Mutating a nanobody against Membrane-associated initiation of head vertex

The nanobody covered a surface of the target, Membrane-associated initiation of head vertex, that was formed mostly by beta strands. Aromatic and aliphatic side chains lay in the middle, with charged groups and a helix along the edges.

Target sequence: MKITTEQALIDKGREILESHLEDIQRTPGYLGWRIQEAVDFLPRKNKEIEVRSLFLLVKVDGDAIYKDVASHIEQIEEKAYKEFADLVVEHNIEGKVNIFILMDFEES

Starting nanobody: QVQLQESGGGLVQPGGSLRLSCAASGTISIFSAMGWYRQAPGKERELVASIVKRSNIDYAESVEGRFTISRDNVKNTLYLQMNSLKPEDTAMYYCRDRITKSWGQGTQVTVSS

Predicted complex (target, then binder):
Amino acid sequence: MKITTEQALIDKGREILESHLEDIQRTPGYLGWRIQEAVDFLPRKNKEIEVRSLFLLVKVDGDAIYKDVASHIEQIEEKAYKEFADLVVEHNIEGKVNIFILMDFEES
Amino acid sequence: QVQLQESGGGLVQPGGSLRLSCAASGTISIFSAMGWYRQAPGKERELVASIVKRSNIDYAESVEGRFTISRDNVKNTLYLQMNSLKPEDTAMYYCRDRITKSWGQGTQVTVSS
């Protein structure tokens, strides 16, 4: 029961992130995207709480202006976070699932 | 690739304080998802604190209220302020870049009674 709830939320988080890809592709200096998962366990008394994170990494030209890229990404992330947060409240899941959109400037 | 180097560990009395630092090299944008982990003798490495961007912060329950994770993006440095230290905080402390999954070499913290 509990396991399927966490995975379902991860799947929904991925859907939410992917629903914004059209806007992501308009990022100044856009070169590509990928999603990367991370799993950590937060120690609690006599147990661990699983923390799963989805990172949408937006690869951007190293010469792009940081402020323009950041402004664009922040607007999209705010929308995605709100959609995800509303979903989390509705489902009363255990553990923590997070989504983030991060900038990955190409090294030059 | 990100290269990570911890410092600031040492021997301290119970109730004392230490500030750990993690210097990072590499692109600043990758450095936005970091964590501190620790490994005590005979135990598995465990998450102590994590930070994404400026403000998405999680703490292990055993350190909540006593430890503070923070980041200086100008210096490309991650910090762990450790207050009210207890013997059970004795461990090797590691910083980690959660995106590249890179680890530092660790810094020893010993809290002796």
């Amino acid at each position: 029961m509990k396991i399927t709830t966490e995975q379902a939320l991860i799947d929904k988080g991925r859907e939410i992130l992917e629903s914004h890809l059209e806007d992501i592709q308009r990022t100044p200096g856009y070169l590509g995207w990928r999603i990367q998962e991370a799993v950590d366990f937060l120690p609690r008394k006599n147990k661990e709480i699983e923390v799963r994170s989805l990172f949408l990494l937006v690869k951007v030209d190293g010469d792009a202006i940081y402020k323009d890229v950041a402004s664009h990404i922040e607007q999209i992330e705010e929308k995605a976070y709100k959609e995800f947060a509303d979903l989390v409240v509705e489902h009363n899941i255990e553990g923590k699932v997070n989504i983030f959109i991060l900038m990955d400037f190409e090294e030059s | 690739q990100v290269q990570l180097q911890e410092s600031g560990g040492g021997l301290v009395q119970p109730g004392g304080s230490l500030r750990l630092s993690c210097a990072a090299s590499g692109t600043i944008s990758i450095f936005s998802a970091m964590g501190w982990y620790r490994q005590a003798p005979g135990k598995e490495r465990e998450l102590v604190a994590s930070i994404v961007k400026r403000s998405n912060i999680d703490y292990a329950e055993s350190v909540e209220g006593r430890f503070t994770i923070s980041r200086d993006n100008v210096k490309n440095t991650l910090y762990l302020q450790m207050n009210s230290l207890k013997p059970e905080d004795t461990a090797m402390y590691y910083c980690r870049d959660r995106i590249t999954k890179s680890w530092g070499q660790g810094t020893q913290v010993t809290v002796s009674s």

All structures and outcomes here were computed, with each mutation's effect judged from a predicted complex and never measured. Numbering runs sequentially along each chain, without antibody conventions. Every mutation was in the binder, and each candidate was built on and compared with the running best, initially the starting nanobody.

The first candidate changed tyrosine 59 to tryptophan in CDR2 and isoleucine 99 to methionine in CDR3. Tyr59's backbone had hydrogen-bonded to the target's Arg44, while Ile99 had rested on its Phe55, Leu57 and Leu102 and made a backbone hydrogen bond to its Gln36. The pair ranked far worse. No reliable pose emerged. Flexible methionine may have fitted the hydrophobic patch less snugly, though the tryptophan could equally have been responsible.

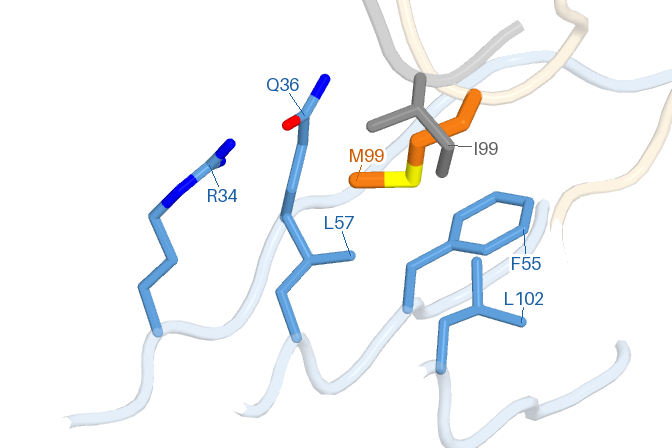
Isoleucine 99 to methionine near the target's Phe55, Leu57 and Leu102, with the old side chain gray, the new one orange and target residues blue. These views use one predicted model apiece and draw its polar contacts as dashes; the description keeps to bonds found in a majority of the models.

The second combined lysine 53 to glycine in CDR2 with arginine 98 to serine and lysine 101 to glutamate in CDR3. Lys53 had formed a salt bridge with the target's Glu77, lain against its Leu102 and hydrogen-bonded to its Ile101 backbone. Arg98 had paired with the target's Asp40, and Lys101 had grazed its Gln36 and Glu37. The calculation strongly disfavored this set. The binder's placement became uncertain, perhaps because two salt bridges were removed together.

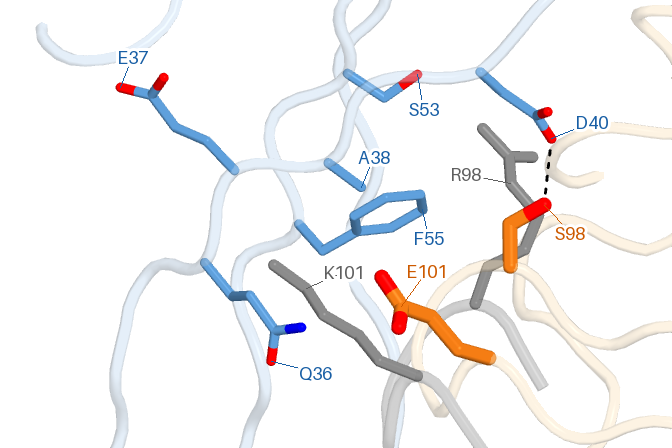
Arginine 98 to serine and lysine 101 to glutamate, with the target's Gln36, Glu37, Asp40 and Phe55.

Next came isoleucine 30 to aspartate and serine 32 to phenylalanine in CDR1, plus lysine 101 to arginine. Ile30 had lacked a steady contact, Ser32 had touched the target's Leu102, and Lys101 had been peripheral. This was a much poorer predicted binder. With no dependable pose to inspect, crowding by the phenylalanine ring was only a possibility.

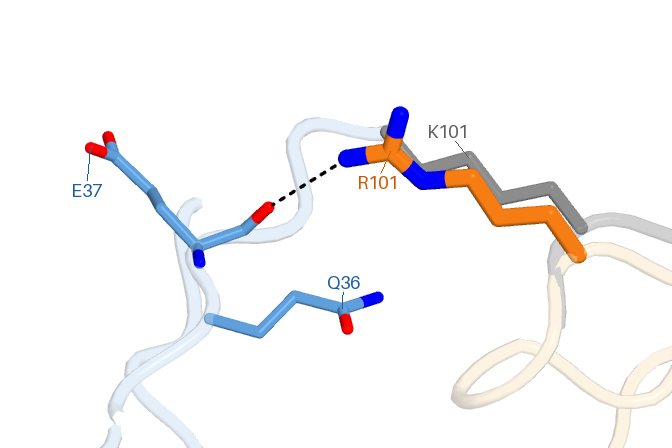
Lysine 101 to arginine beside the target's Gln36 and Glu37.

Another candidate changed threonine 27 to isoleucine and lysine 53 to tryptophan. Thr27, in CDR1, had leaned on the target's Glu107, and Lys53 had bridged to its Glu77. Binding was predicted to weaken greatly. The model could not settle on a pose. Tryptophan offers hydrophobic surface but no positive charge, which may have suited the acidic helix poorly.

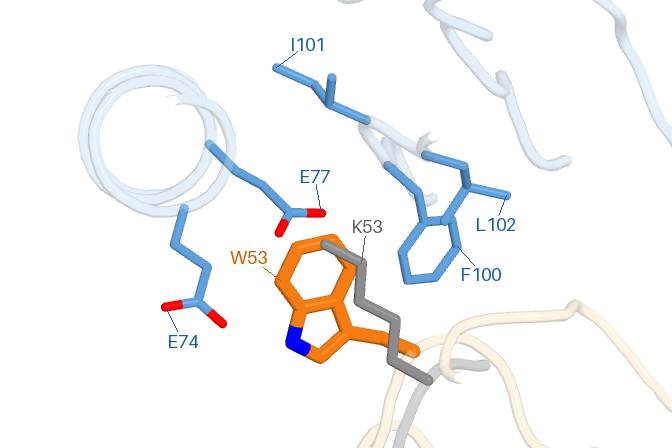
Lysine 53 to tryptophan, overlaid on the earlier pose, with the target's Glu74, Glu77 and Leu102.

Serine 29 to alanine was then joined by aspartate 58 to tyrosine and tyrosine 59 to asparagine. Ser29, in CDR1, had hydrogen-bonded to the target's Met103 backbone. Asp58, in CDR2, had touched the target's Leu42 and paired with its Lys96, and Tyr59 had bonded to its Arg44. The trio ranked far worse. Its pose was unreliable, and losing both a hydroxyl and a charge may have contributed.

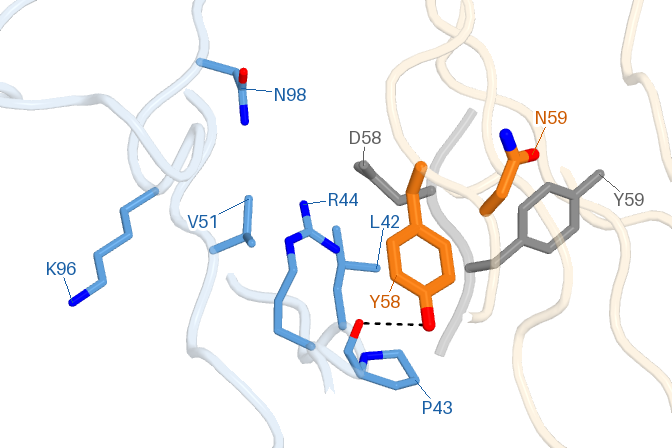
Aspartate 58 to tyrosine and tyrosine 59 to asparagine, with the target's Leu42, Arg44 and Lys96.

Aspartate 58 to asparagine was tried alone, at the residue paired with the target's Lys96. It was disfavored by the calculation, and the pose was again uncertain. Asparagine keeps aspartate's size but lacks its charge, suggesting that the salt bridge helped the starting design, though not that every design would need it.

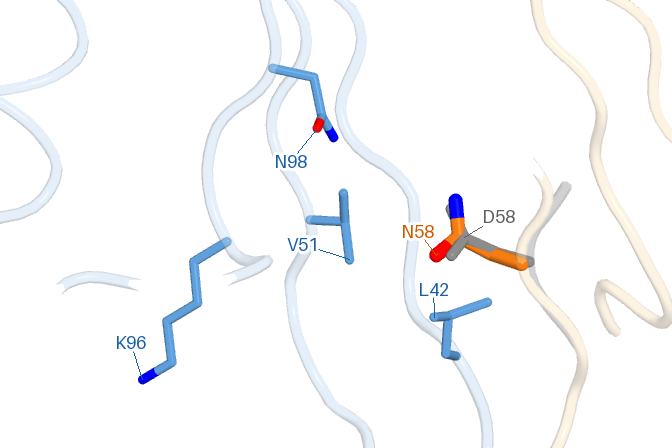
Aspartate 58 to asparagine near the target's Leu42 and Lys96.

Serine 32 to isoleucine, also alone, altered the small residue against the target's Leu102. The candidate was expected to be a weaker binder. It gave no trustworthy pose. A hydrophobic group might seem a natural partner for leucine, but there may have been too little room.

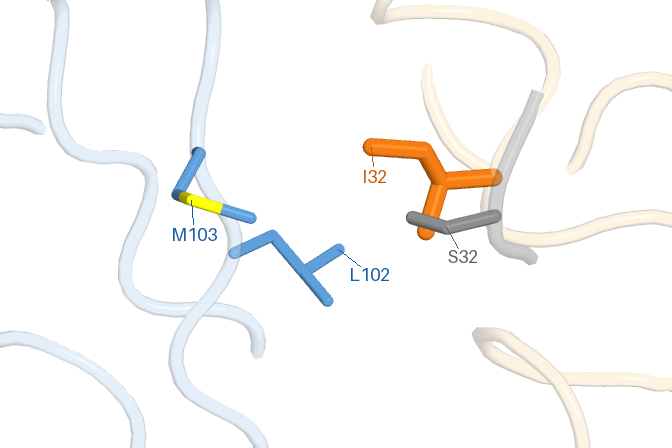
Serine 32 to isoleucine beside the target's Leu102 and Met103.

The eighth candidate paired valine 52 to methionine with lysine 101 to histidine. Val52, in CDR2, had sat against the target's Phe55 and Phe100, while Lys101 had brushed its Gln36 and Glu37. It ranked far worse. The docking was unresolved, but a long, unbranched side chain may have fitted poorly against the two rings.

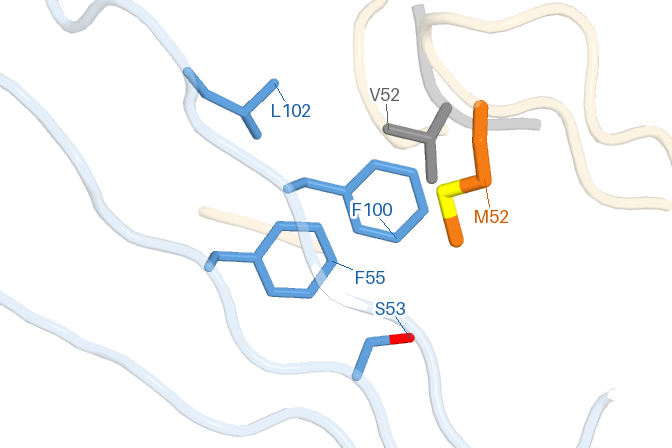
Valine 52 to methionine with the target's Phe55, Phe100 and Leu102.

Threonine 27 to leucine, isoleucine 30 to lysine and asparagine 56 to leucine followed. Thr27 had touched the target's Glu107, Ile30 had held no steady partner, and Asn56, in CDR2, had lain on the target's Phe100. Predicted binding fell steeply. Without a credible pose, the contacts could not explain why.

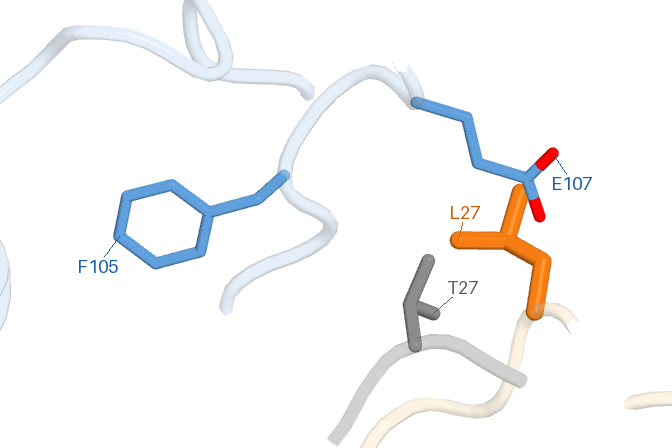
Threonine 27 to leucine, overlaid on the earlier pose, near the target's Phe105 and Glu107.

Serine 32 to lysine and aspartate 58 to threonine replaced residues that had met the target's Leu102 and Lys96, respectively. The calculation strongly disfavored them and found no convincing pose. Each echoed an earlier single mutation, adding bulk at 32 or removing charge at 58, so both may have contributed.

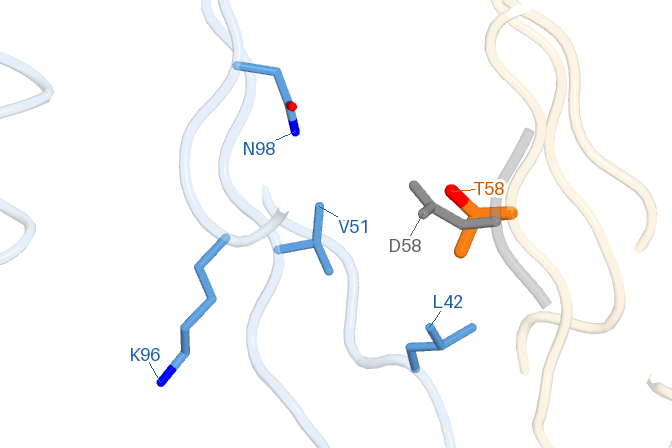
Aspartate 58 to threonine near the target's Leu42 and Lys96.

Serine 32 to valine came with valine 52 to methionine, at positions touching the target's Leu102 and its Phe55 and Phe100, respectively. The result was a poorer predicted binder, with an uncertain pose. Even valine may have been too large at 32, although the methionine prevented a clean reading. The starting nanobody remained the running best.

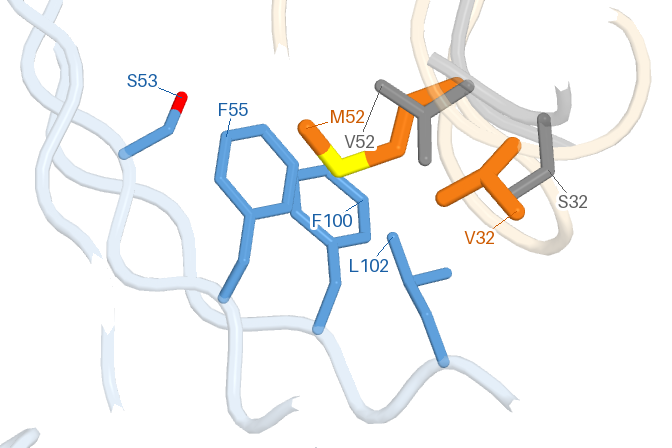
Valine 52 to methionine and serine 32 to valine, overlaid on the earlier pose, with the target's Phe55, Phe100 and Leu102.

The twelfth candidate changed phenylalanine 31 to asparagine in CDR1 and threonine 100 to serine in CDR3. Neither old residue had touched the target consistently. It ranked better, and both mutations were carried forward. The new residues also lacked steady contacts, leaving the gain unexplained, though an effect on loop shape was conceivable.

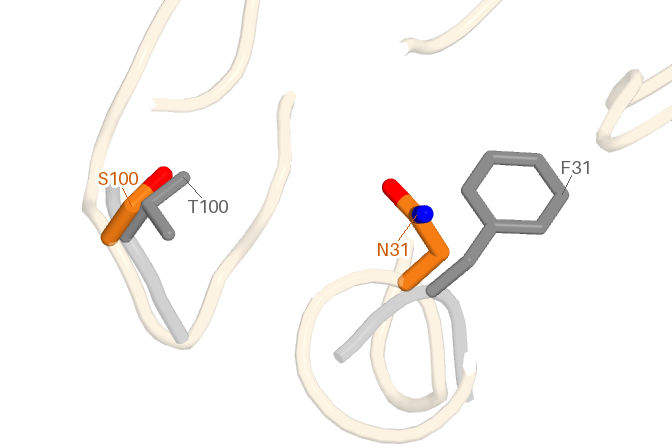
Phenylalanine 31 to asparagine and threonine 100 to serine, with no target residue close enough to draw.

Serine 29 to aspartate and tyrosine 59 to histidine came next. In the new running best, Ser29 had touched the target's Met103 and hydrogen-bonded to its backbone, while Tyr59 had only skimmed its Leu42. The pair was predicted to weaken binding. Asp29 merely grazed the target's Tyr66, and His59 its Leu42 and Arg44. Losing the Met103 contact plausibly outweighed a new one between the binder's Leu47 and the target's Asp40.

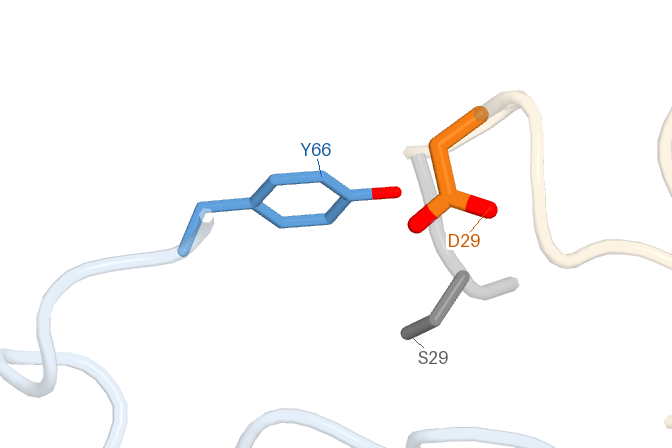
Serine 29 to aspartate near the target's Tyr66, with the old binder overlaid on the new pose.

Lysine 101 to glutamate was then tried by itself, where the lysine had lightly touched the target's Gln36. The calculation favored it, and it joined the running best. Glu101 touched Gln36 just as lightly. The binder's Leu47 gained contact with the target's Asp40, while its Thr27 left the target's Glu107. These shifts offered no clear explanation, but this mutation was evidently not harmful in every setting, despite the second candidate's result.

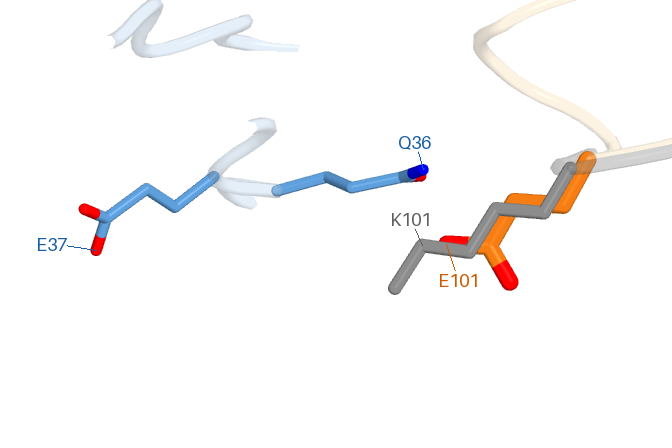
Lysine 101 to glutamate beside the target's Gln36 and Glu37.

The following candidate combined isoleucine 30 to glutamate, valine 52 to isoleucine and arginine 98 to isoleucine. On the target, Ile30 had brushed Asp104, Val52 had contacted Phe55 and Phe100, and Arg98 had paired with Asp40. It was expected to be a stronger binder and became the running best, with all three mutations kept. Glu30 had no steady partner, Ile52 retained both rings, and Ile98 now lay on the target's Phe55. The binder's Asn31 took up packing and a backbone hydrogen bond at the target's Met103 as Ser29 withdrew, and Lys53 gained contact with the target's Phe100. Fuller coverage of the aromatic patch may have repaid the loss of Arg98's salt bridge, but no mutation could be credited alone.

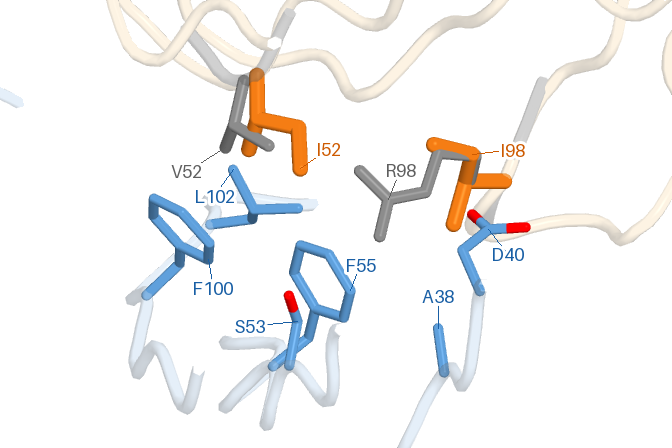
Arginine 98 to isoleucine and valine 52 to isoleucine, with the target's Asp40, Phe55 and Phe100.

Lysine 53 to glycine, serine 55 to aspartate and asparagine 56 to phenylalanine all fell in CDR2. Lys53 had engaged the target's Glu77, Phe100, Ile101 and Leu102, Ser55 had lacked a steady partner, and Asn56 had touched the target's Phe100. This candidate ranked far worse. Phe56 lay on the target's Asn98 and Phe100, and Asp55 held no steady contact, while Gly53 scarcely reached its Leu102. The binder's Asp58 and Ile99 also lost packing. Removing the lysine's varied contacts seemed the likeliest cause.

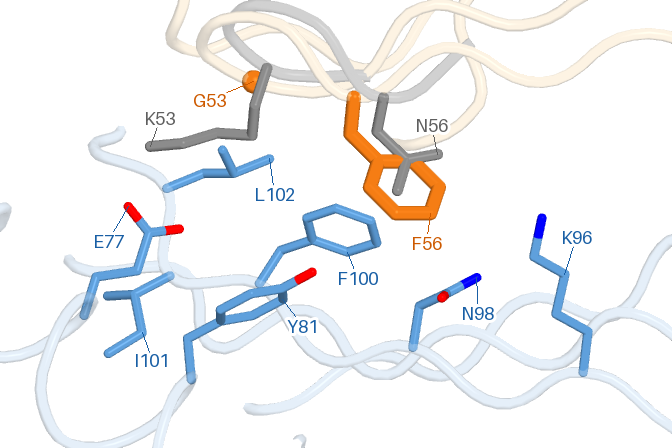
Lysine 53 to glycine and asparagine 56 to phenylalanine, with the target's Glu77, Asn98, Phe100 and Leu102.

Serine 29 to aspartate was next combined with asparagine 56 to phenylalanine and aspartate 58 to leucine. Ser29 by then had no steady contact, Asn56 had touched the target's Phe100, and Asp58 had engaged its Leu42 and Lys96. Predicted binding was essentially unchanged, and the running best stayed. On the target, Asp29 grazed Tyr66, Phe56 covered Asn98 and Phe100, and Leu58 just reached Val51. The Lys96 salt bridge was therefore dispensable here, perhaps offset by the new ring's packing.

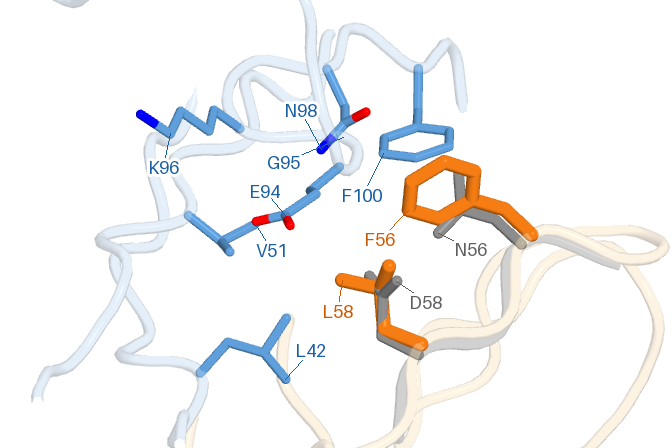
Asparagine 56 to phenylalanine and aspartate 58 to leucine, with the target's Val51, Lys96, Asn98 and Phe100.

Serine 29 to aspartate and asparagine 56 to phenylalanine were also tried with lysine 53 to glycine. Ser29 had been free, Asn56 had rested on the target's Phe100, and Lys53 had reached from that ring to its Glu77. The calculation strongly disfavored this set. Asp29 found no steady partner, Gly53 hardly touched the target's Leu102, and Phe56 met its Tyr81 and Phe100. The binder's Glu30 and Arg54 gained contacts with the target's Tyr66 and Glu74, but Asn31 lost its hydrogen bond, and Leu47 and Asp58 lost packing. Since the previous candidate had tolerated the other two mutations, losing Lys53 was the probable cause.

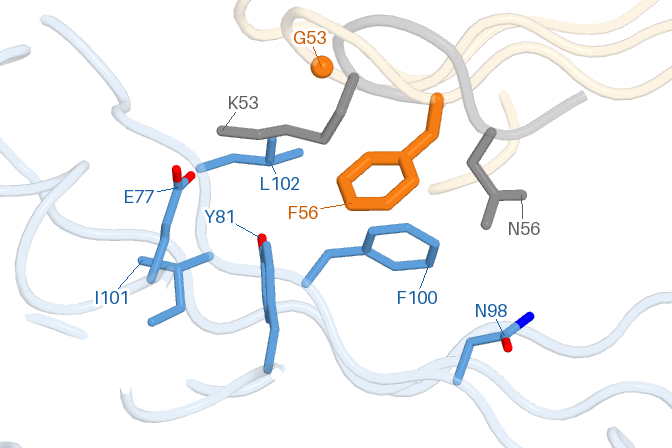
Lysine 53 to glycine and asparagine 56 to phenylalanine, with the target's Glu77, Tyr81, Phe100 and Leu102.

The overall best was the fifteenth candidate, carrying Glu30, Asn31, Ile52, Ile98, Ser100 and Glu101. It ranked far better than the start, with a confidently predicted interface.

Final nanobody: QVQLQESGGGLVQPGGSLRLSCAASGTISENSAMGWYRQAPGKERELVASIIKRSNIDYAESVEGRFTISRDNVKNTLYLQMNSLKPEDTAMYYCRDIISESWGQGTQVTVSS

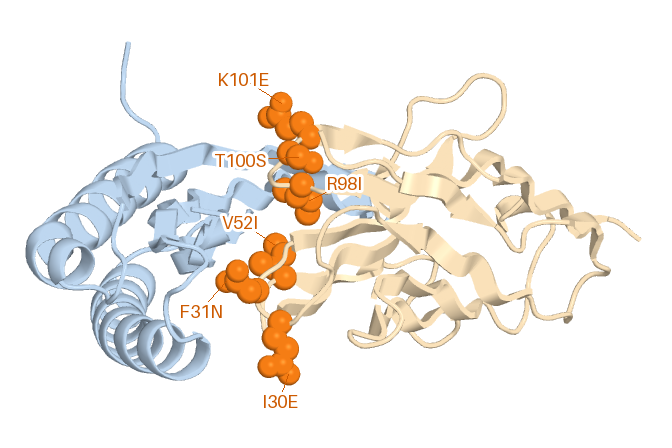
The final complex, with the target pale blue, the binder pale orange and the mutated side chains as orange spheres.

The predictions favored covering the target's Phe55, Leu57, Phe100 and Leu102 with branched hydrophobic side chains, supplied by the binder's Ile52, Ile98 and Ile99. They also favored Lys53, which combined packing, a backbone hydrogen bond and a salt bridge to the target's Glu77. Around this center, the final binder's Asn31 bonded to the target's Met103 backbone, and its Arg54, Arg96 and Asp58 paired with the target's Glu74, Asp40 and Lys96, respectively, though Asp58 was replaceable in one combination. The binder's framework residues Tyr37, Glu46, Leu47, Ala60 and Glu61 held the target's stretch from Asp40 to Lys45. The predictions argued against enlarging Ser32 and, less directly because these mutations never came alone, against replacing Lys53 or Tyr59 or putting methionine at 52 or 99.